Side-chain replacements in a minibinder against a Burkholderiaceae two-component transcriptional regulator

Target, the regulator or possibly one domain of it: MIRVRLVDDEPAIVEVLGLALTENGLKVRIASNGVRALDPVAQWRPDVVLSDWMMPLMDGGALARTLKSAPELAAIPIFITSALHPAGNLPIDEFLQKPFGVSQLLRLIQRHTLRRAAASRCGRVNREGK

Starting binder, 64 residues: PPFEEIYADELKRLFDIGAKSEEALGEITDADLNELFMVLQSAKDGELHKGIAELMKAFLRYRA

In silico complex, binder last:
Amino acid sequence: MIRVRLVDDEPAIVEVLGLALTENGLKVRIASNGVRALDPVAQWRPDVVLSDWMMPLMDGGALARTLKSAPELAAIPIFITSALHPAGNLPIDEFLQKPFGVSQLLRLIQRHTLRRAAASRCGRVNREGK
Amino acid sequence: PPFEEIYADELKRLFDIGAKSEEALGEITDADLNELFMVLQSAKDGELHKGIAELMKAFLRYRA
Repeated sequence: MIRVRLVDDEPAIVEVLGLALTENGLKVRIASNGVRALDPVAQWRPDVVLSDWMMPLMDGGALARTLKSAPELAAIPIFITSALHPAGNLPIDEFLQKPFGVSQLLRLIQRHTLRRAAASRCGRVNREGK
Repeated sequence: PPFEEIYADELKRLFDIGAKSEEALGEITDADLNELFMVLQSAKDGELHKGIAELMKAFLRYRA
């Protein structure tokens, strides 16, 4: 089951998107900011991080940079959502300009997690707490 | 123009479905959900924003 870390400080967006992703067979954990998004990755390793860009405490750009700078986390795809197109030097795997569709997001998640699905076939036992 | 003006007729149809009956919620398509989600992201007004969120939650929970 594909694990999504959903990082957004807007409650309505988070709740609706979480329900939509769960309906499509994804497992979702929500964080209200970038600092909370880093909370216990060792215990619940996401297959993809979806983060809003503009957030309090730690924005999505800082989150992406933190993930990519840690060798054990750098392989996790990070998608950034924003109404504004960022300057073209963020270390991210996908950018979704708001407004974006749920179907668009699902296609991107599938694209980036096919490589992880192939890698994880060797460890078919699903272990949660690491 | 704001997305809520562009999609006014579709929003009315979808809200009307949400107000009808449990059976009517089954008429909602993935395309309808995508449109609602796109408007939700653009709507800055608290009343419309809340209404769309509640409608989408009702549809998603019905389909679950």

The site on the target had two parts. A helix presented the nonpolar Ala12, Ile13, Val16, Leu17, Leu19 and Ala20 alongside the acidic Glu15 and Glu23. Nearby, a loop from Lys98 to Gly101 led into another helix at Val102 and Ser103. The binder's third helix spanned both parts, while its fourth lay against the target's Ala12 to Glu23 stretch.

All structures and effects on binding described here were computed, not measured. Each candidate was made from and compared with the baseline, the best design up to that point. Replaced residues always belonged to the binder.

1. The first candidate changed Phe37 to Leu in the third helix, where the ring had rested on the target's Ile13, Leu17, Phe100 and Val102. The predicted effect was to weaken binding. Leucine kept Leu17 and Val102 and added Gly101, but lost Ile13 and Phe100, and some contacts shifted elsewhere. The shorter side chain probably could not span this nonpolar patch.

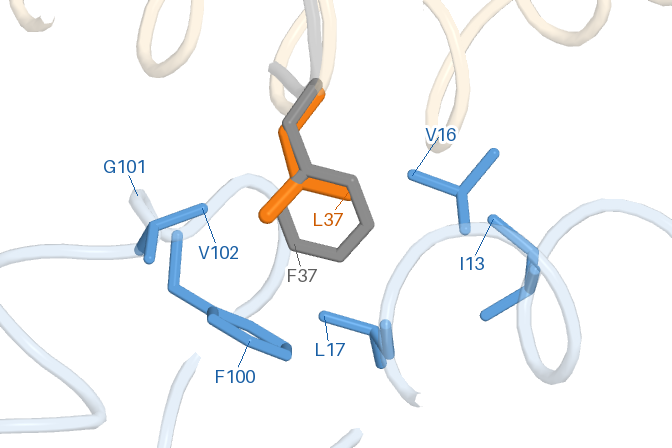
Phe37 to Leu, with the old side chain in gray, the new one in orange, and target Ile13, Val16, Leu17, Phe100, Gly101 and Val102 in blue. The close-ups each come from a single predicted structure, whose polar contacts are dashed; the text follows the consensus of the predictions, so the two can differ.

2. Asn34 to Asp altered a third-helix residue that hydrogen-bonded to the backbone of target Val102 and Ser103 and to the serine side chain. In predicted binding, this was an improvement, and it became the baseline. Aspartate retained those bonds and also settled against Gly101 and Ser103. Its negative charge likely suited the start of a helix, where backbone NH groups are exposed.

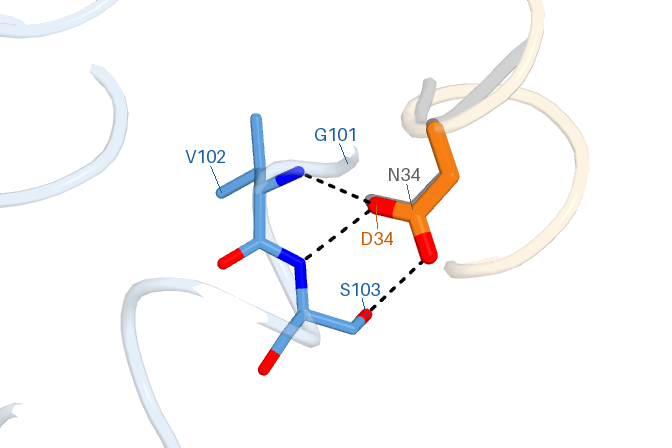
Asn34 to Asp beside target Gly101, Val102 and Ser103.

3. Gln41 to Tyr replaced a third-helix amide that lay against target Pro99 and Phe100 and hydrogen-bonded to the Phe100 backbone. With tyrosine, the binder was expected to grip less well. The ring added contacts with target Ile13 and Lys98, but the hydrogen bond disappeared, suggesting that the bond was worth more than the extra packing.

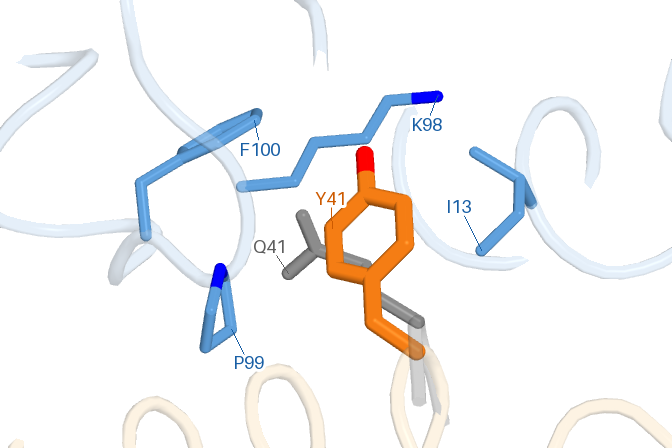
Gln41 to Tyr with target Ile13, Lys98, Pro99 and Phe100.

4. This candidate combined Phe37 to Leu with Arg63 to Asn. In the baseline, Phe37 touched target Ile13, Val16, Leu17, Phe100 and Val102, while Arg63, in the fourth helix, met Glu23. Against that reference, computed binding came out worse. Leu37 lost Ile13 and Val16 while gaining Gly101, and Asn63 made no lasting contact. Leucine had already been unfavorable alone, so any cost of Asn63 remained uncertain.

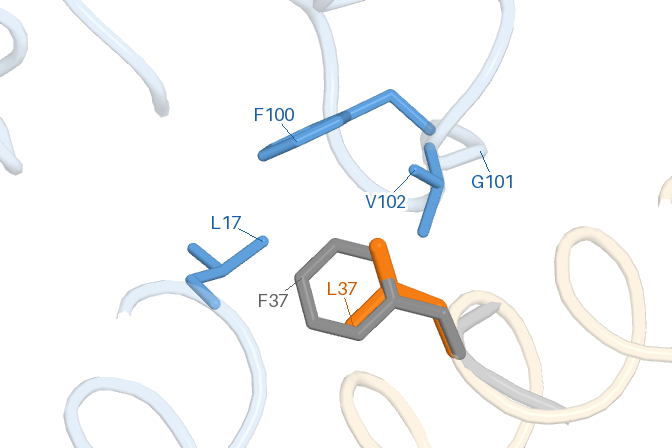
Phe37 to Leu near target Leu17, Phe100, Gly101 and Val102, with the old binder superimposed on the new pose.

5. Leu60 to Trp enlarged a fourth-helix residue seated on target Leu19 and Ala20. According to the prediction, it made the binder worse at holding the target. Tryptophan kept both partners and reached Glu23, so the contacts did not explain the decline; the bulky ring may have fitted awkwardly.

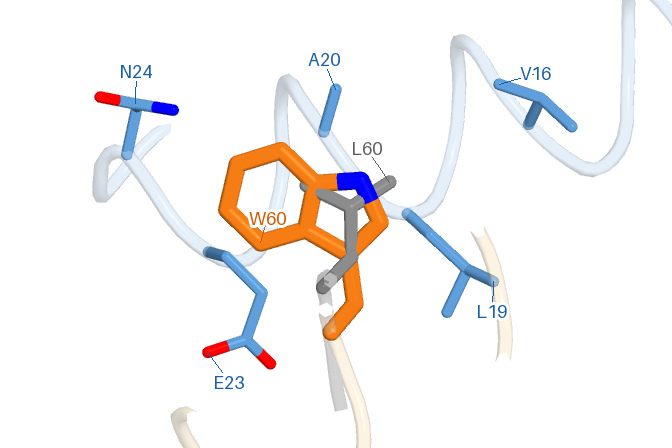
Leu60 to Trp with target Val16, Leu19, Ala20, Glu23 and Asn24.

6. Ser42 to Asn changed a third-helix residue that only grazed target Pro99. The replacement left modelled binding about as it was, and the baseline stayed. Asparagine also just brushed Pro99, as might be expected at the edge of an interface.

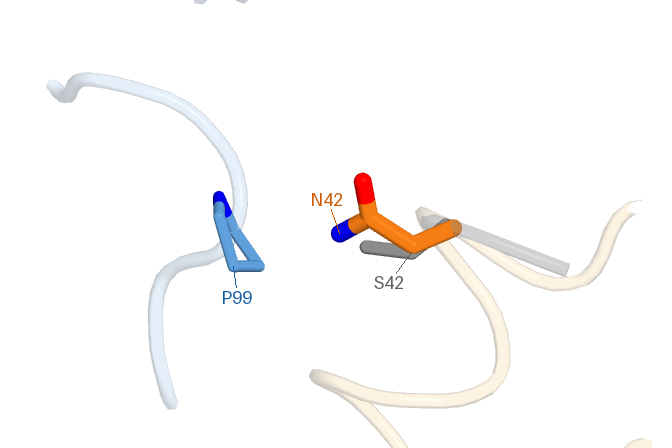
Ser42 to Asn near target Pro99.

7. Leu40 to Val shortened a third-helix side chain that covered target Ile13 and Val16. For predicted binding, it was a step backward. Valine held Ile13 but not Val16, probably because it lacked the reach to bridge them.

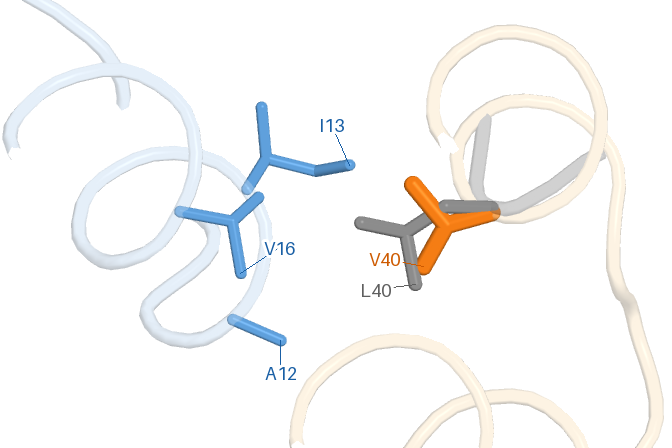
Leu40 to Val facing target Ala12, Ile13 and Val16.

8. Asp34 to Ile put a nonpolar side chain where aspartate hydrogen-bonded to target Val102 and Ser103. This candidate was predicted to grip far worse. It could not be placed reliably on the target, leaving its contacts unknown. The likely cause was that an isoleucine side chain cannot accept hydrogen bonds.

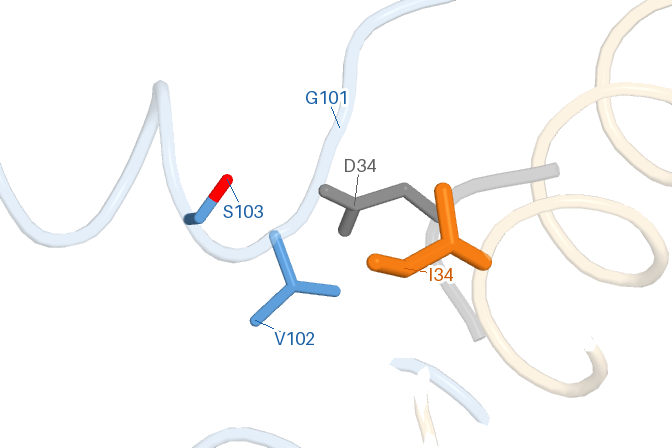
Asp34 to Ile with target Gly101, Val102 and Ser103.

9. Phe37 to Met substituted a flexible chain for the ring lying among target Ile13, Val16, Leu17, Phe100 and Val102. Compared with the baseline, computed binding was roughly equivalent, and phenylalanine stayed. Methionine kept Ile13, Leu17 and Val102. Both leucine candidates had lost Ile13, so reaching it may have mattered more than being aromatic.

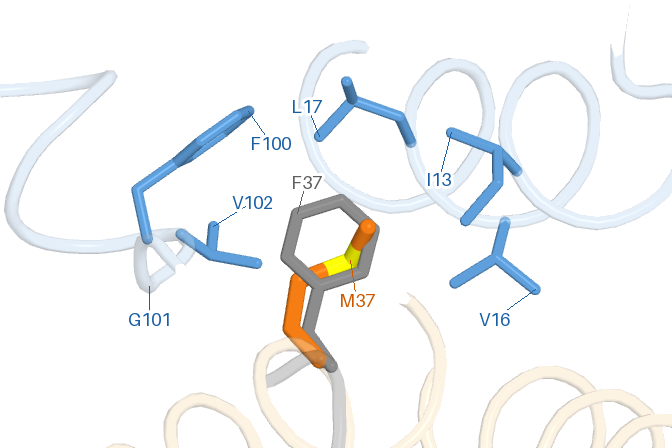
Phe37 to Met among target Ile13, Val16, Leu17, Phe100, Gly101 and Val102.

10. Asp34 to Leu came with Lys57 to Gly. Asp34 bonded to target Val102 and Ser103, while Lys57, in the fourth helix, touched Leu19 and formed a salt bridge with Glu15. The prediction made this binder far worse at holding the target, and no trustworthy bound arrangement emerged. Losing the aspartate could have sufficed, as with isoleucine, but glycine also forfeits the salt bridge and tends to destabilize helices. Their shares could not be separated.

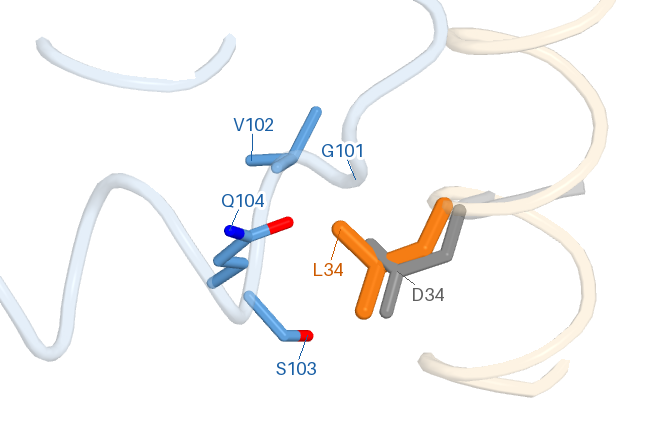
Asp34 to Leu near target Gly101, Val102, Ser103 and Gln104, with the variant superimposed on the earlier design's pose.

11. Met38 to Ser trimmed a third-helix residue lying over target Pro99 and Phe100. Its computed effect was weaker binding. Serine scarcely reached Pro99 and left Phe100, presumably giving up useful nonpolar cover of the loop.

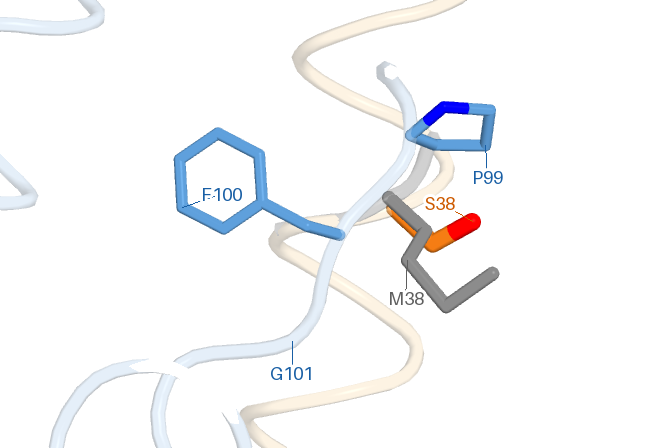
Met38 to Ser beside target Pro99, Phe100 and Gly101.

12. Met38 to Gln and Leu40 to Tyr were made together. The methionine had contacted target Pro99 and Phe100, and the leucine Ile13 and Val16. In predicted binding, the pair was a large step backward. Gln38 kept both loop contacts, while Tyr40 retained Ile13, traded Val16 for Ala12 and hydrogen-bonded to target Glu10. Added polarity against nonpolar surfaces may have been costly, though neither replacement was tested alone.

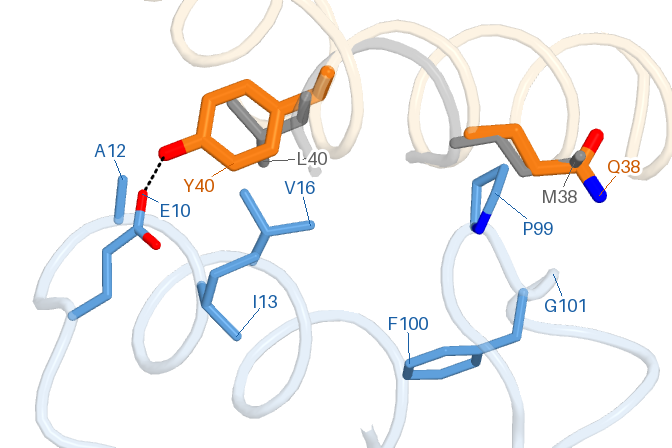
Leu40 to Tyr and Met38 to Gln with target Glu10, Ala12, Ile13, Val16, Pro99 and Phe100.

13. Ala64 to Met lengthened the binder's last residue, which sat just past the fourth helix and skimmed target Glu23. With methionine, the binder was predicted to grip better, and it became the baseline. The new side chain lay against Thr22 and Glu23, probably extending the buried surface along the target helix.

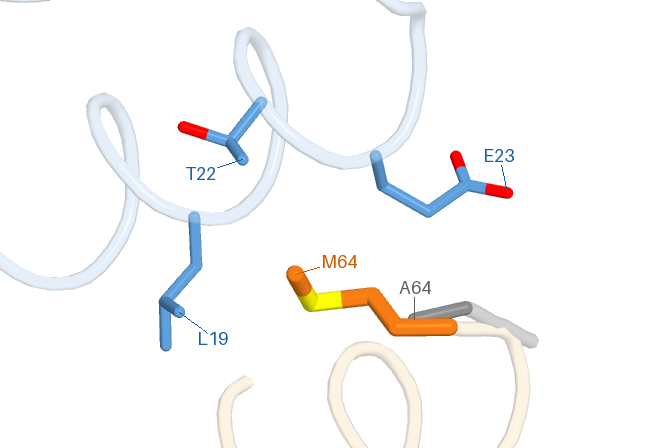
Ala64 to Met with target Leu19, Thr22 and Glu23.

14. Leu60 to Ile moved the branch point of the side chain on target Leu19 and Ala20. Set against the baseline, modelled binding was about equal, so leucine remained. Isoleucine kept both contacts and added Glu23, while a salt bridge between binder Arg61 and target Glu15 was lost. These changes may have offset each other.

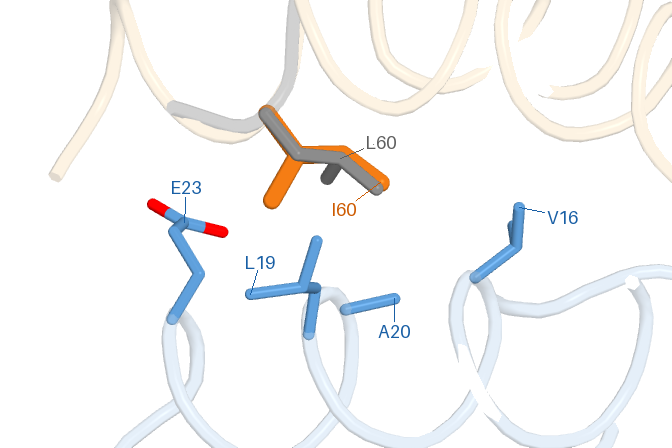
Leu60 to Ile facing target Val16, Leu19, Ala20 and Glu23.

15. Ala24 to Ser changed a second-helix residue with no persistent target contact. According to the calculation, it left the binder worse at holding on. Serine did not engage the target either, but binder Phe3 lost its contact with target Pro99. An indirect shift in the binder's own packing was one possible cause.

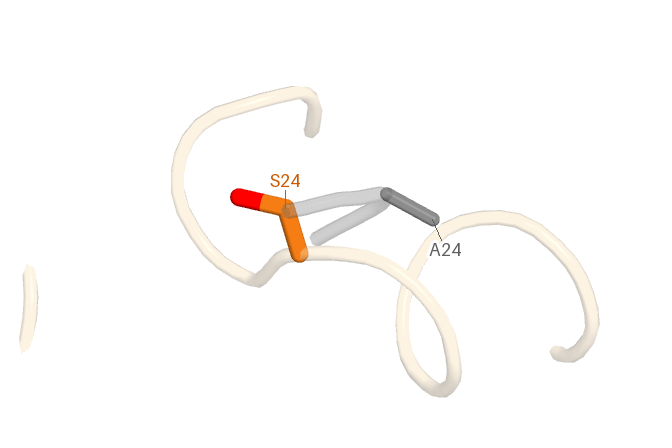
Ala24 to Ser, with the old binder superimposed on the new pose and no target residue close enough to draw.

16. Phe3 to Leu replaced a first-helix ring that leaned on target Pro99. The predicted effect was to strengthen binding, and the replacement was carried forward. Leucine touched the same proline, so the contacts offered no clear explanation.

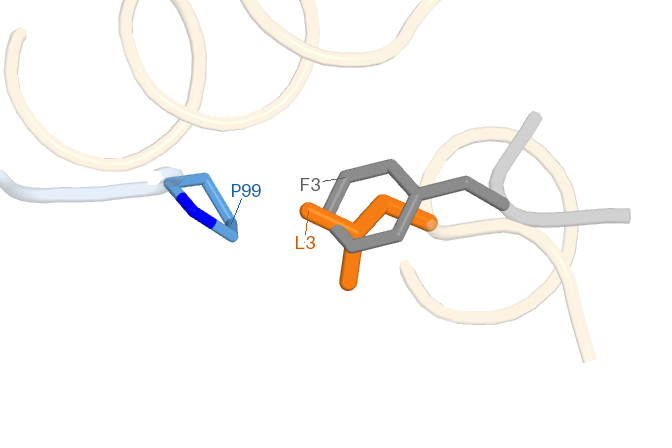
Phe3 to Leu beside target Pro99.

17. Glu35 to Ile, in the third helix, was paired with Phe59 to Val, in the fourth; neither original residue consistently touched the target. In computed binding, the pair improved on the baseline, and both were kept. The new residues also made no steady contact, although binder Leu60 now reached target Glu23. The benefit was probably indirect and could not be assigned to either replacement.

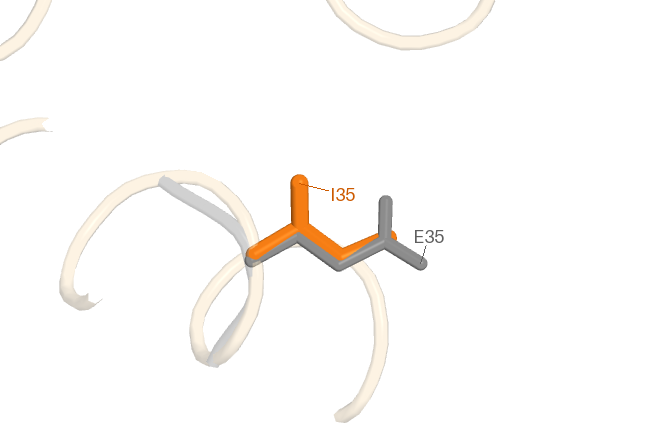
Glu35 to Ile, with no target residue near enough to show.

The best design was candidate 17, carrying Phe3 to Leu, Asn34 to Asp, Glu35 to Ile, Phe59 to Val and Ala64 to Met. Its interface was confidently modelled, and its predicted binding was far better than the starting binder's.

Final binder: PPLEEIYADELKRLFDIGAKSEEALGEITDADLDILFMVLQSAKDGELHKGIAELMKAVLRYRM

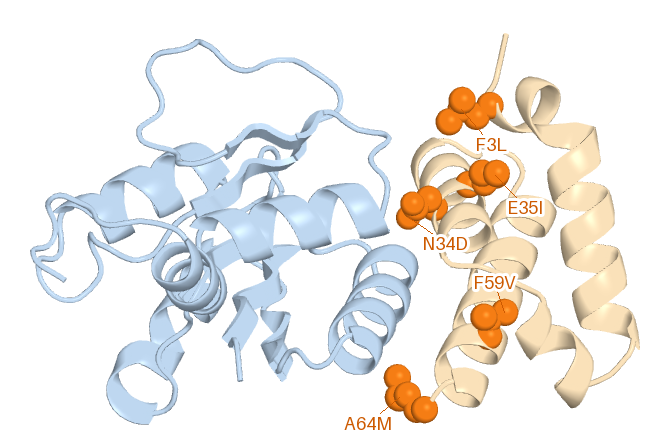
The whole final complex, with the target in pale blue, the binder in pale orange and side chains that differ from the start as orange spheres.

The predictions favored a nonpolar center flanked by hydrogen bonds to the target's backbone. Binder Asp34 supplied those bonds at target Val102 and Ser103, and Gln41 at Phe100. The center did best with Phe or Met at binder position 37 reaching target Ile13, Leu40 bridging Ile13 and Val16, and Met38 covering Pro99 and Phe100. Toward the edges, the models preferred binder Leu3 on target Pro99, Leu or Ile at 60 on Leu19 and Ala20, and Met64 on Thr22 and Glu23. Binder Lys57 and Arg63 formed salt bridges with target Glu15 and Glu23, though neither was tested alone. Away from the contacts, binder Ala24 and the Ile35 and Val59 pair were favored.

The predictions argued strongly against a nonpolar residue at binder position 34 and against combining Gln38 with Tyr40. They also disfavored shorter reach at 37, 38 or 40, and large rings at 41 or 60, even where those rings touched more of the target.